# Substitutions in an antibody Fv directed at bacterial HU-B

A helical protein surface that mixes charged, polar and hydrophobic side chains poses a problem of compensation. A binder gains by covering the nonpolar groups, but each polar group it covers loses water and needs a new partner at the right distance. The site considered here, on the bacterial DNA-binding protein HU-B, is such a surface, with basic residues toward one end and acidic residues toward the other.

Target sequence: MNKTELIAAIAEQSGLTKAEATRALQAFECAVIDELAGGGEVALTGFGTFRAVKVEARNGRNPKTGETILLPAHTAPKFKAGKALKDAVNP

Starting Fv: VH: QVQLVQSGAEVKKPGASVKVSCKAFGYTKKVYNDHWVRQAPGQGLEWVGWILPRNGNTNYAQKFQGRVTMTRDTSISTAYMELSRLRSDDTAVYYCARNLLPVLYLPIWGQGTMVTVSS VL: DIQMTQSPSSVSASVGDRVTIACRASESIDADLNWYQQRPGKAPQLLIYAASVLHSGVPSRFSGSGSGTDFTLTINSLQPEDFATYYCQQMDEDTSTFGGGTKLEIK

Co-folded model of the target and the binder:
């Protein structure tokens, strides 16, 4: 299912037009990006939480050369699945 | 609403460089890209590239690789485009435009800056 | 690189006419296609994004359609203010390409 197909599904389930569903989905994406960029989280209780997680520096290997390289610390966006979503994929 | 105001017209000789500025008014904490688009007299729109002011990342159209540099000064809400080794076919109006991530369209445009390259 | 081909390059029409402008992408771009209007001496203005979604404040006489490679902009009941040049644009996270433009002139 791609973004266009997801928008169609949202429109059908909600009674919105495709144009309205497109705007709603884009607003959701923008809100998540802005919140995580500001250091916050977006929690959808029962479904999951979008958050930024600090990833510490560590050694890795260059897959082309085999050399040990330093992977610097950074911040990674993550999704932590909620109970309903975990249960749905594990019948 | 955010407004983009660009620097004034420039006249340059071939081989020179030009640096055009784009200042944003109506501050927002949103994450965005600033794009540059040019239009030669009587011609269509040509995408030059973008900068992400949050981290300084850029991407340039292949045609401008090696000649264009996009920078920013976040303290004054200003993006810059510098084009080097100017030639007469670089004569154009240069627009800045902004999209909020992750949308893939440009709703906000500056008024344009005319750059004339003549000997 | 994705190439965007607009047709026609110009069209003459009268107030009240229906006008259709075509845009073709060199490869599939799904629905990531925008339309802009540019009046003489002015910056471009967004009309339509995501192939068919009208930007805020755009009159309902404008409509967009298409997906994949073939897209159209339609203006129903042409008004005097609609005489301008129209550009399609492909845009993704990395790059963008504009079509060559279609100049809409008064007949």
């Amino acid at each position: 299912m791609n973004k266009t197909e997801l928008i169609a599904a949202i429109a059908e389930q909600s009674g919105l037009t495709k144009a309205e569903a497109t705007r709603a989905l884009q607003a959701f994406e923008c809100a998540v990006i802005d919140e995580l960029a500001g250091g916050g989280e977006v929690a959808l209780t029962g479904f999951g939480t979008f958050r930024a997680v600090k990833v510490e520096a560590r050694n890795g290997r260059n897959p082309k050369t085999g050399e040990t390289i330093l992977l610097p610390a950074h911040t990674a966006p993550k999704f932590k699945a909620g109970k309903a979503l975990k249960d749905a994929v594990n019948p | 609403q955010v407004q983009l105001v660009q620097s004034g017209a420039e006249v340059k000789k071939p081989g020179a460089s030009v640096k055009v500025s784009c200042k944003a008014f109506g501050y927002t904490k949103k994450v965005y890209n600033d794009h540059w688009v040019r239009q030669a007299p009587g011609q269509g729109l040509e995408w030059v590239g973008w900068i992400l002011p949050r981290n300084g990342n850029t991407n340039y159209a292949q045609k401008f690789q090696g000649r264009v540099t996009m920078t920013r000064d976040t303290s004054i809400s200003t993006a810059y485009m510098e084009l080097s080794r100017l030639r007469s076919d670089d004569t154009a109006v240069y627009y800045c435009a902004r999209n909020l991530l992750p949308v893939l369209y440009l709703p906000i445009w500056g008024q344009g800056t005319m750059v004339t390259v003549s000997s | 690189d994705i190439q965007m081909t607009q047709s026609p390059s110009s069209v003459s029409a009268s107030v009240g006419d229906r006008v259709t402008i075509a845009c073709r992408a060199s490869e599939s771009i799904d629905a990531d296609l925008n339309w802009y209007q540019q009046r003489p001496g002015k910056a471009p203005q967004l009309l339509i994004y995501a192939a068919s979604v009208l930007h805020s404040g755009v009159p309902s006489r404008f409509s967009g359609s298409g997906s994949g490679t073939d897209f159209t902009l339609t203006i129903n009941s042409l008004q005097p203010e609609d005489f301008a040049t129209y550009y399609c644009q492909q845009m993704d996270e990395d790059t963008s390409t504009f079509g060559g433009g279609t100049k809409l002139e008064i007949k």

All structures are computed, and every effect on binding is estimated from the modelled interface rather than measured. Numbering runs sequentially along each chain, not by an antibody scheme. Binder residues are marked VH or VL, and each step modifies the template, the best design up to that point.

In the starting model, VH K30 in CDR-H1 forms a salt bridge with target D34, while VH V31 rests against target I33 and hydrogen-bonds to D34 through its backbone. VH R54 in CDR-H2 meets target A37. In CDR-H3, VH P102 covers target E29, C30 and I33, and VH V103 lies against target Q26. VL V53 in CDR-L2 contacts target A19 and T22.

## VH R54W + VL Y49R

The predicted effect of VH R54W + VL Y49R is a large decrease in binding. In the template, VH R54 lies against target A37 and hydrogen-bonds to its backbone, while the framework residue VL Y49 grazes target T22, R23 and Q26. The variant cannot be placed reliably on the target. Tryptophan may fail to reproduce the hydrogen bond, or the new arginine may be repelled by target R23, but the two effects cannot be separated. Neither substitution is kept.

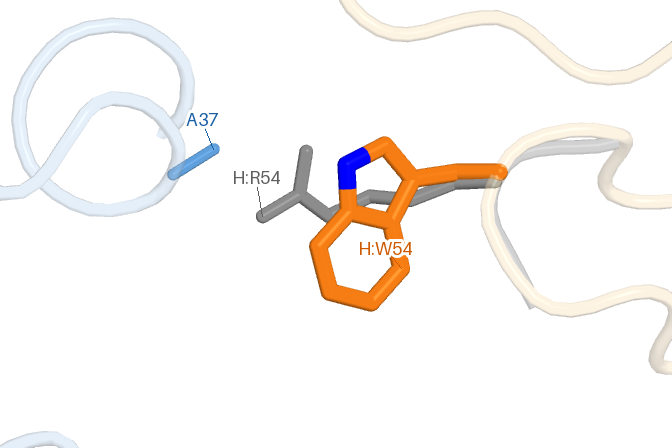
VH R54W near target A37, with the variant overlaid on the earlier design's pose, the old side chain in gray, the new one in orange and the target residue in blue. Here and below, any dashes link polar atoms that lie close in one sampled model; the text follows the consensus of the predictions, so the two can differ.

## VL Y49N

The VL Y49N variant is predicted to bind more strongly than the template. Where tyrosine only brushes three target residues, asparagine forms a hydrogen bond with target Q26. Both asparagine and glutamine can donate and accept hydrogen bonds, and this defined pairing seems to be worth more than the ring's glancing contact. The variant becomes the template.

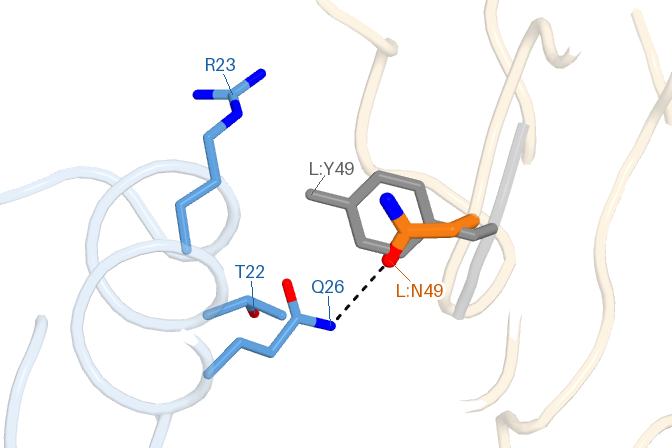
VL Y49N with target T22, R23 and Q26.

## VH Y105N

VH Y105N is expected to impair binding severely. This CDR-H3 tyrosine makes only marginal contact with target Q26, yet its replacement leaves no dependable model of the complex. The direct contacts do not explain so large a loss, though the ring may support the loop's shape. The tyrosine stays.

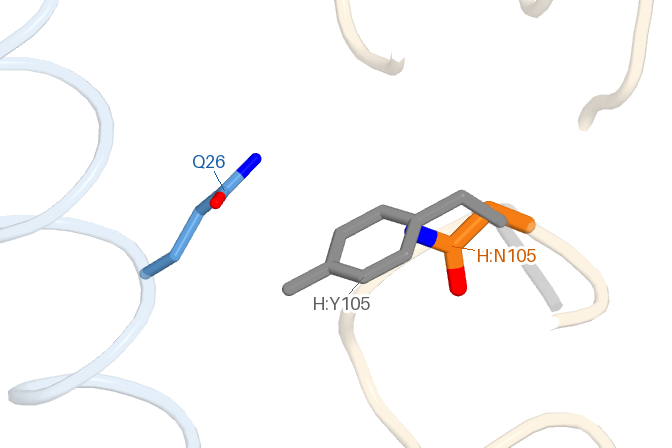
VH Y105N with target Q26.

## VH L100I + VL N49T

For VH L100I + VL N49T, computed binding falls sharply. VH L100 of CDR-H3 skims target C30 in the template and VL N49 bonds to target Q26, whereas the variant has no well-defined placement. Threonine may be too short to reach the glutamine, and the β-branched isoleucine may strain the loop. Either could be responsible, and both are discarded.

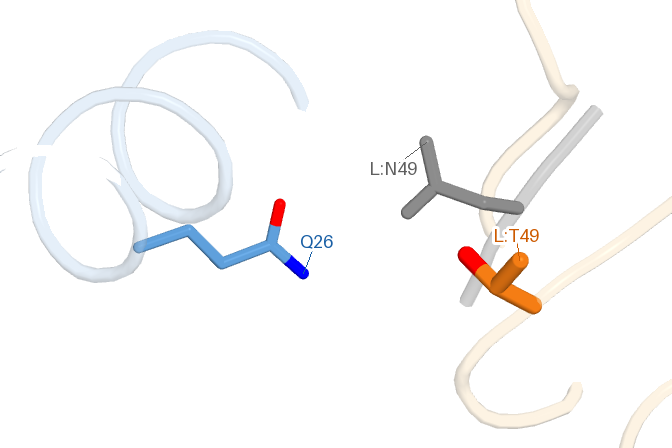
VL N49T with target Q26.

## VH L100M + VL V53I

The VH L100M + VL V53I variant is modelled as binding less strongly than the template. Methionine gives up the leucine's faint contact with target C30 and finds no stable alternative. VL I53 covers target A19, T22 and R23, just as valine does in the current template, so its extra carbon gains no partner. These small differences do not clearly account for the decline, and the template is unchanged.

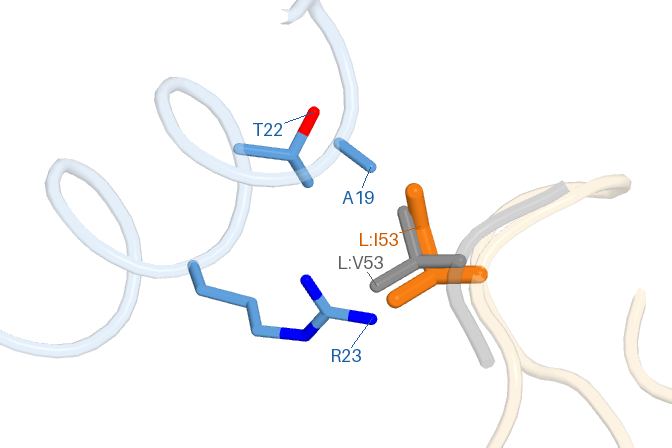
VL V53I with target A19, T22 and R23.

## VH K30R + VH L100R

VH K30R + VH L100R is predicted to improve binding. VH R30 preserves the lysine's packing and salt bridge with target D34. VH R100 lies against target C30, which leucine scarcely reaches, and adds a second salt bridge to D34. Arginine suits this spot because its aliphatic stem can cover the cysteine while its guanidinium group pairs with the carboxylate. The new contacts point to VH R100, although this step does not isolate it. Both substitutions enter the template.

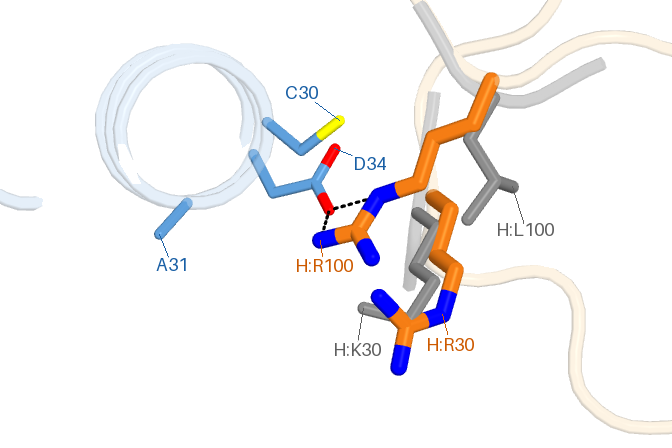
VH K30R + VH L100R with target C30, A31 and D34.

## VL L54D

The computed change in binding for VL L54D is negligible. This CDR-L2 leucine hydrogen-bonds to target R23 through its backbone, and aspartate forms a salt bridge with the same residue instead. One polar interaction replaces another, and the cost of desolvating the charges may cancel any gain. The leucine is retained.

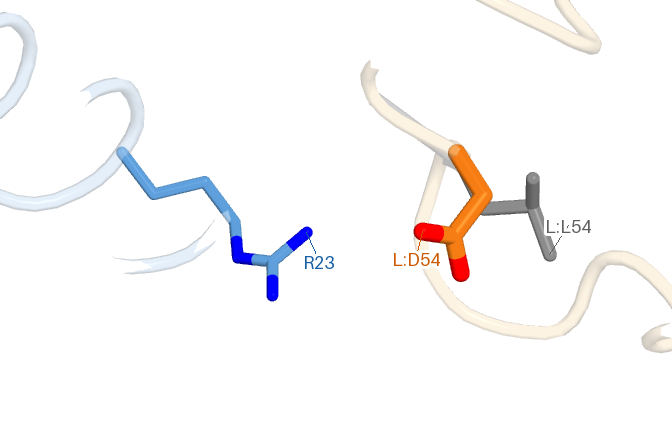
VL L54D with target R23.

## VL D32N + VL N49Y

The VL D32N + VL N49Y variant is expected to bind more weakly than the template. VL position 32, in CDR-L1, has no persistent target contact with either side chain. Restoring VL Y49 trades the hydrogen bond to target Q26 for glancing contacts, and VL V53 loses its hold on target R23. VH Y105 gains a hydrogen bond to target Q26, apparently without compensating. The earlier single substitution at VL position 49 suggests that the tyrosine is the main cause. Neither change is adopted.

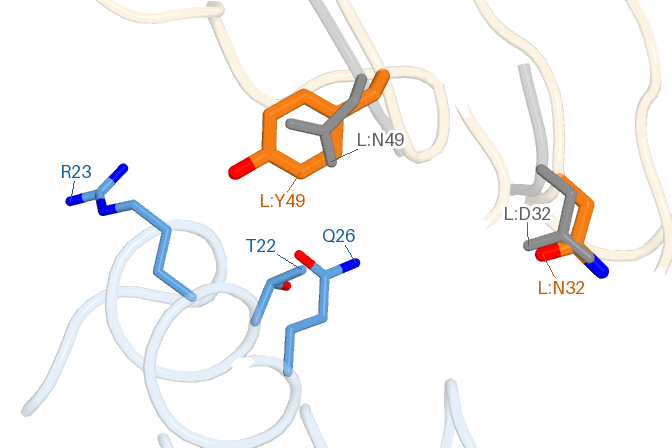
VL D32N + VL N49Y with target T22, R23 and Q26.

## VH V31N + VH L101M

According to the prediction, VH V31N + VH L101M impairs binding. VH N31 still touches target I33 and hydrogen-bonds to target D34, and VH M101 remains as peripheral to target C30 and I33 as leucine is. The clearest loss lies elsewhere, as VH R54 gives up both its packing and its hydrogen bond at target A37. One of the substitutions may shift how this edge of the Fv sits. The pair is dropped.

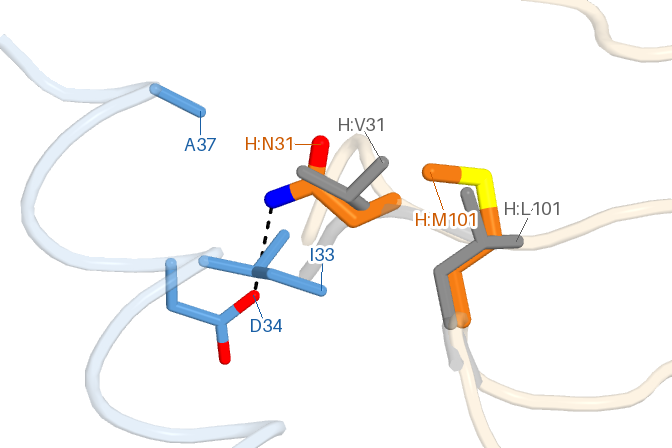
VH V31N + VH L101M with target I33, D34 and A37.

## VH R100N

The modelled effect of VH R100N is a decrease in binding. Short, neutral asparagine keeps neither the packing against target C30 nor the salt bridge with target D34, and VH V103 also loses contact with target Q26. Because VH R30 is still present, this step indicates that VH R100 contributes in its own right. It remains in the template.

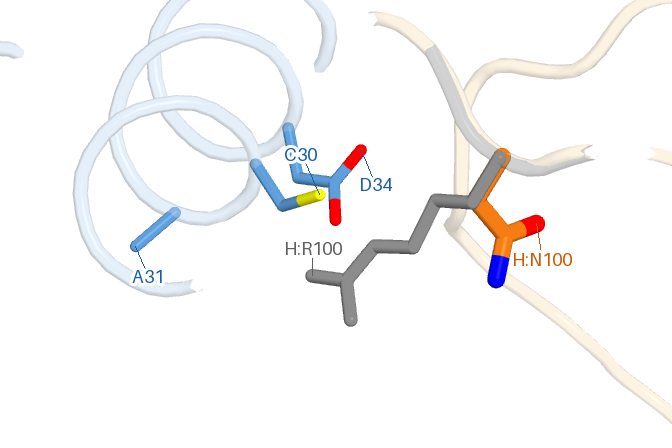
VH R100N with target C30, A31 and D34.

## VL L54A

The VL L54A variant is predicted to bind about as strongly as the template. The backbone hydrogen bond to target R23 gives way to a marginal contact, at little apparent cost. Since leucine, aspartate and alanine perform alike, this side chain seems to matter little to the interface. The template stands.

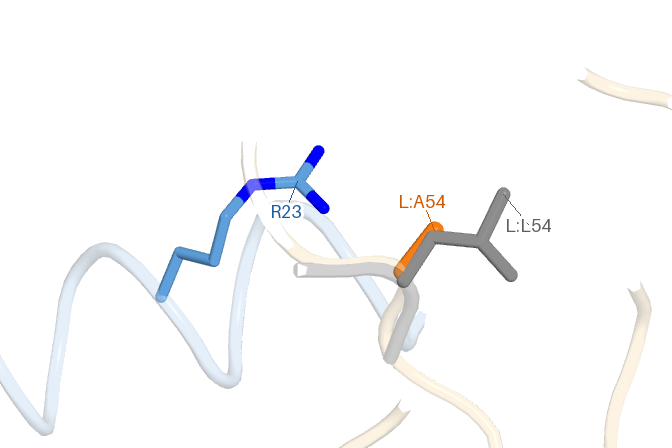
VL L54A with target R23.

## VH V31Y

VH V31Y is expected to weaken binding greatly. Tyrosine still rests against target I33, but the backbone hydrogen bond to target D34 disappears. A plausible reading is that the large ring holds the main chain away from the helix, whereas compact valine permits both interactions. Valine is kept.

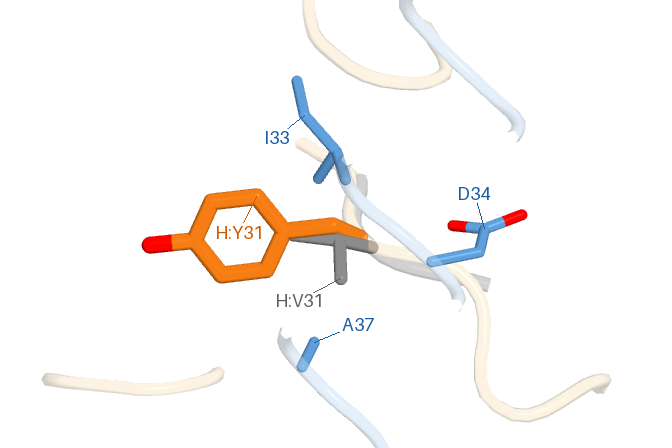
VH V31Y with target I33, D34 and A37.

## VH V103L + VL S52Y

For VH V103L + VL S52Y, computed binding increases. The longer leucine maintains contact with target Q26 and extends to target C30. VL S52 has no lasting target contact, but tyrosine lies against target K18 and A19 and hydrogen-bonds to T22, making use of both its nonpolar and its polar character. Each substitution adds contacts, so neither can be given sole credit. Both are carried forward.

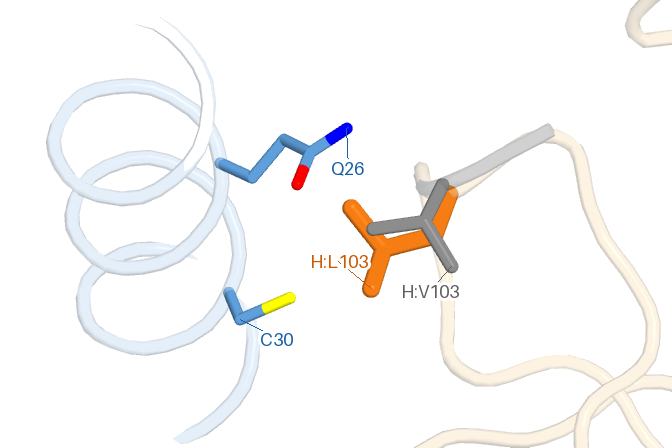
VH V103L with target Q26 and C30.

## VL V53W

The VL V53W variant is modelled as binding far less strongly than the template. Tryptophan retains target A19 and T22 and reaches K18, but leaves R23. At the same time, VL Y52 loses its packing against target K18 and A19 and its hydrogen bond to T22. The bulky indole appears to displace its neighbour from a surface that is already well covered, and it is not adopted.

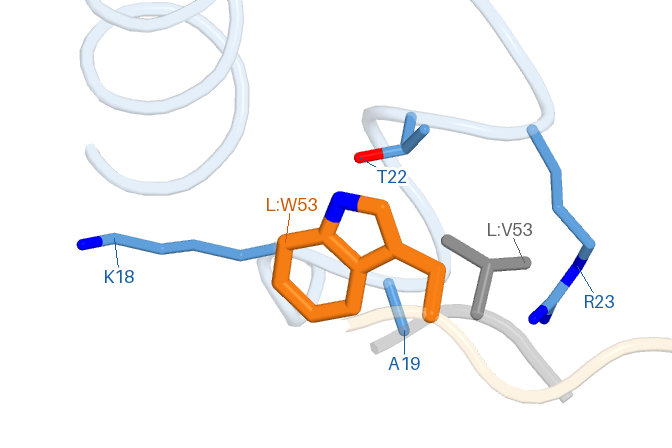
VL V53W with target K18, A19, T22 and R23.

## VH L101I

VH L101I makes essentially no difference to predicted binding. Both isomers only graze target C30 and I33, so moving the branch point probably changes little that the target encounters. The template keeps its leucine.

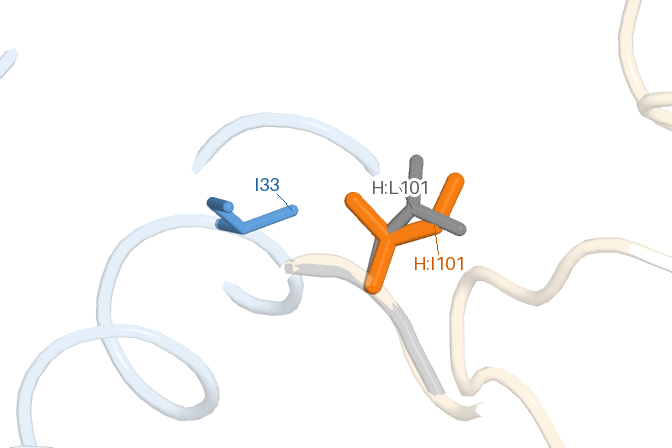
VH L101I with target I33.

## VH K30R + VH L100R + VH V103L + VL Y49N + VL S52Y

The highest-ranked design combines these five substitutions. Its predicted binding is far better than that of the starting Fv, although confidence in the modelled interface is moderate.

Final Fv: VH: QVQLVQSGAEVKKPGASVKVSCKAFGYTKRVYNDHWVRQAPGQGLEWVGWILPRNGNTNYAQKFQGRVTMTRDTSISTAYMELSRLRSDDTAVYYCARNRLPLLYLPIWGQGTMVTVSS VL: DIQMTQSPSSVSASVGDRVTIACRASESIDADLNWYQQRPGKAPQLLINAAYVLHSGVPSRFSGSGSGTDFTLTINSLQPEDFATYYCQQMDEDTSTFGGGTKLEIK

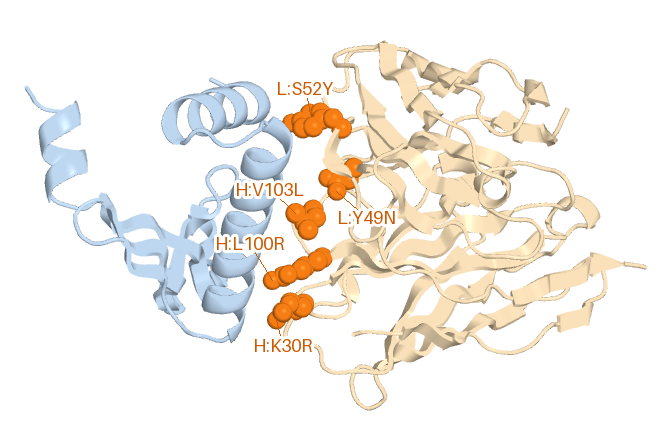
The whole final complex, with the target in pale blue, the binder in pale orange and the side chains that differ from the start as orange spheres.

At the acidic end of the site, the predictions favor long, positively charged side chains around target D34. VH R30 and VH R100 both form salt bridges there, with the firmer evidence for VH R100, which also covers target C30. Nearby, compact VH V31 combines packing on target I33 with a backbone hydrogen bond, and VH R54 holds target A37.

In the middle, the favored arrangement has nonpolar VH P102 and VH L103 lying across target Q26, E29, C30 and I33, with a small amide, VL N49, bonding to the glutamine. At the basic end, it places the aromatic VL Y52 beside the small hydrophobic VL V53, together covering target K18, A19, T22 and R23.

The models tolerate the substitutions tried at VL L54, as well as isoleucine at VH position 101. They argue against large aromatic residues at VH position 31 and VL position 53, and against shortening VH R100 or VH Y105 to asparagine. On this surface, a larger side chain is favored where it reaches a new partner while leaving existing hydrogen bonds and neighbouring contacts intact.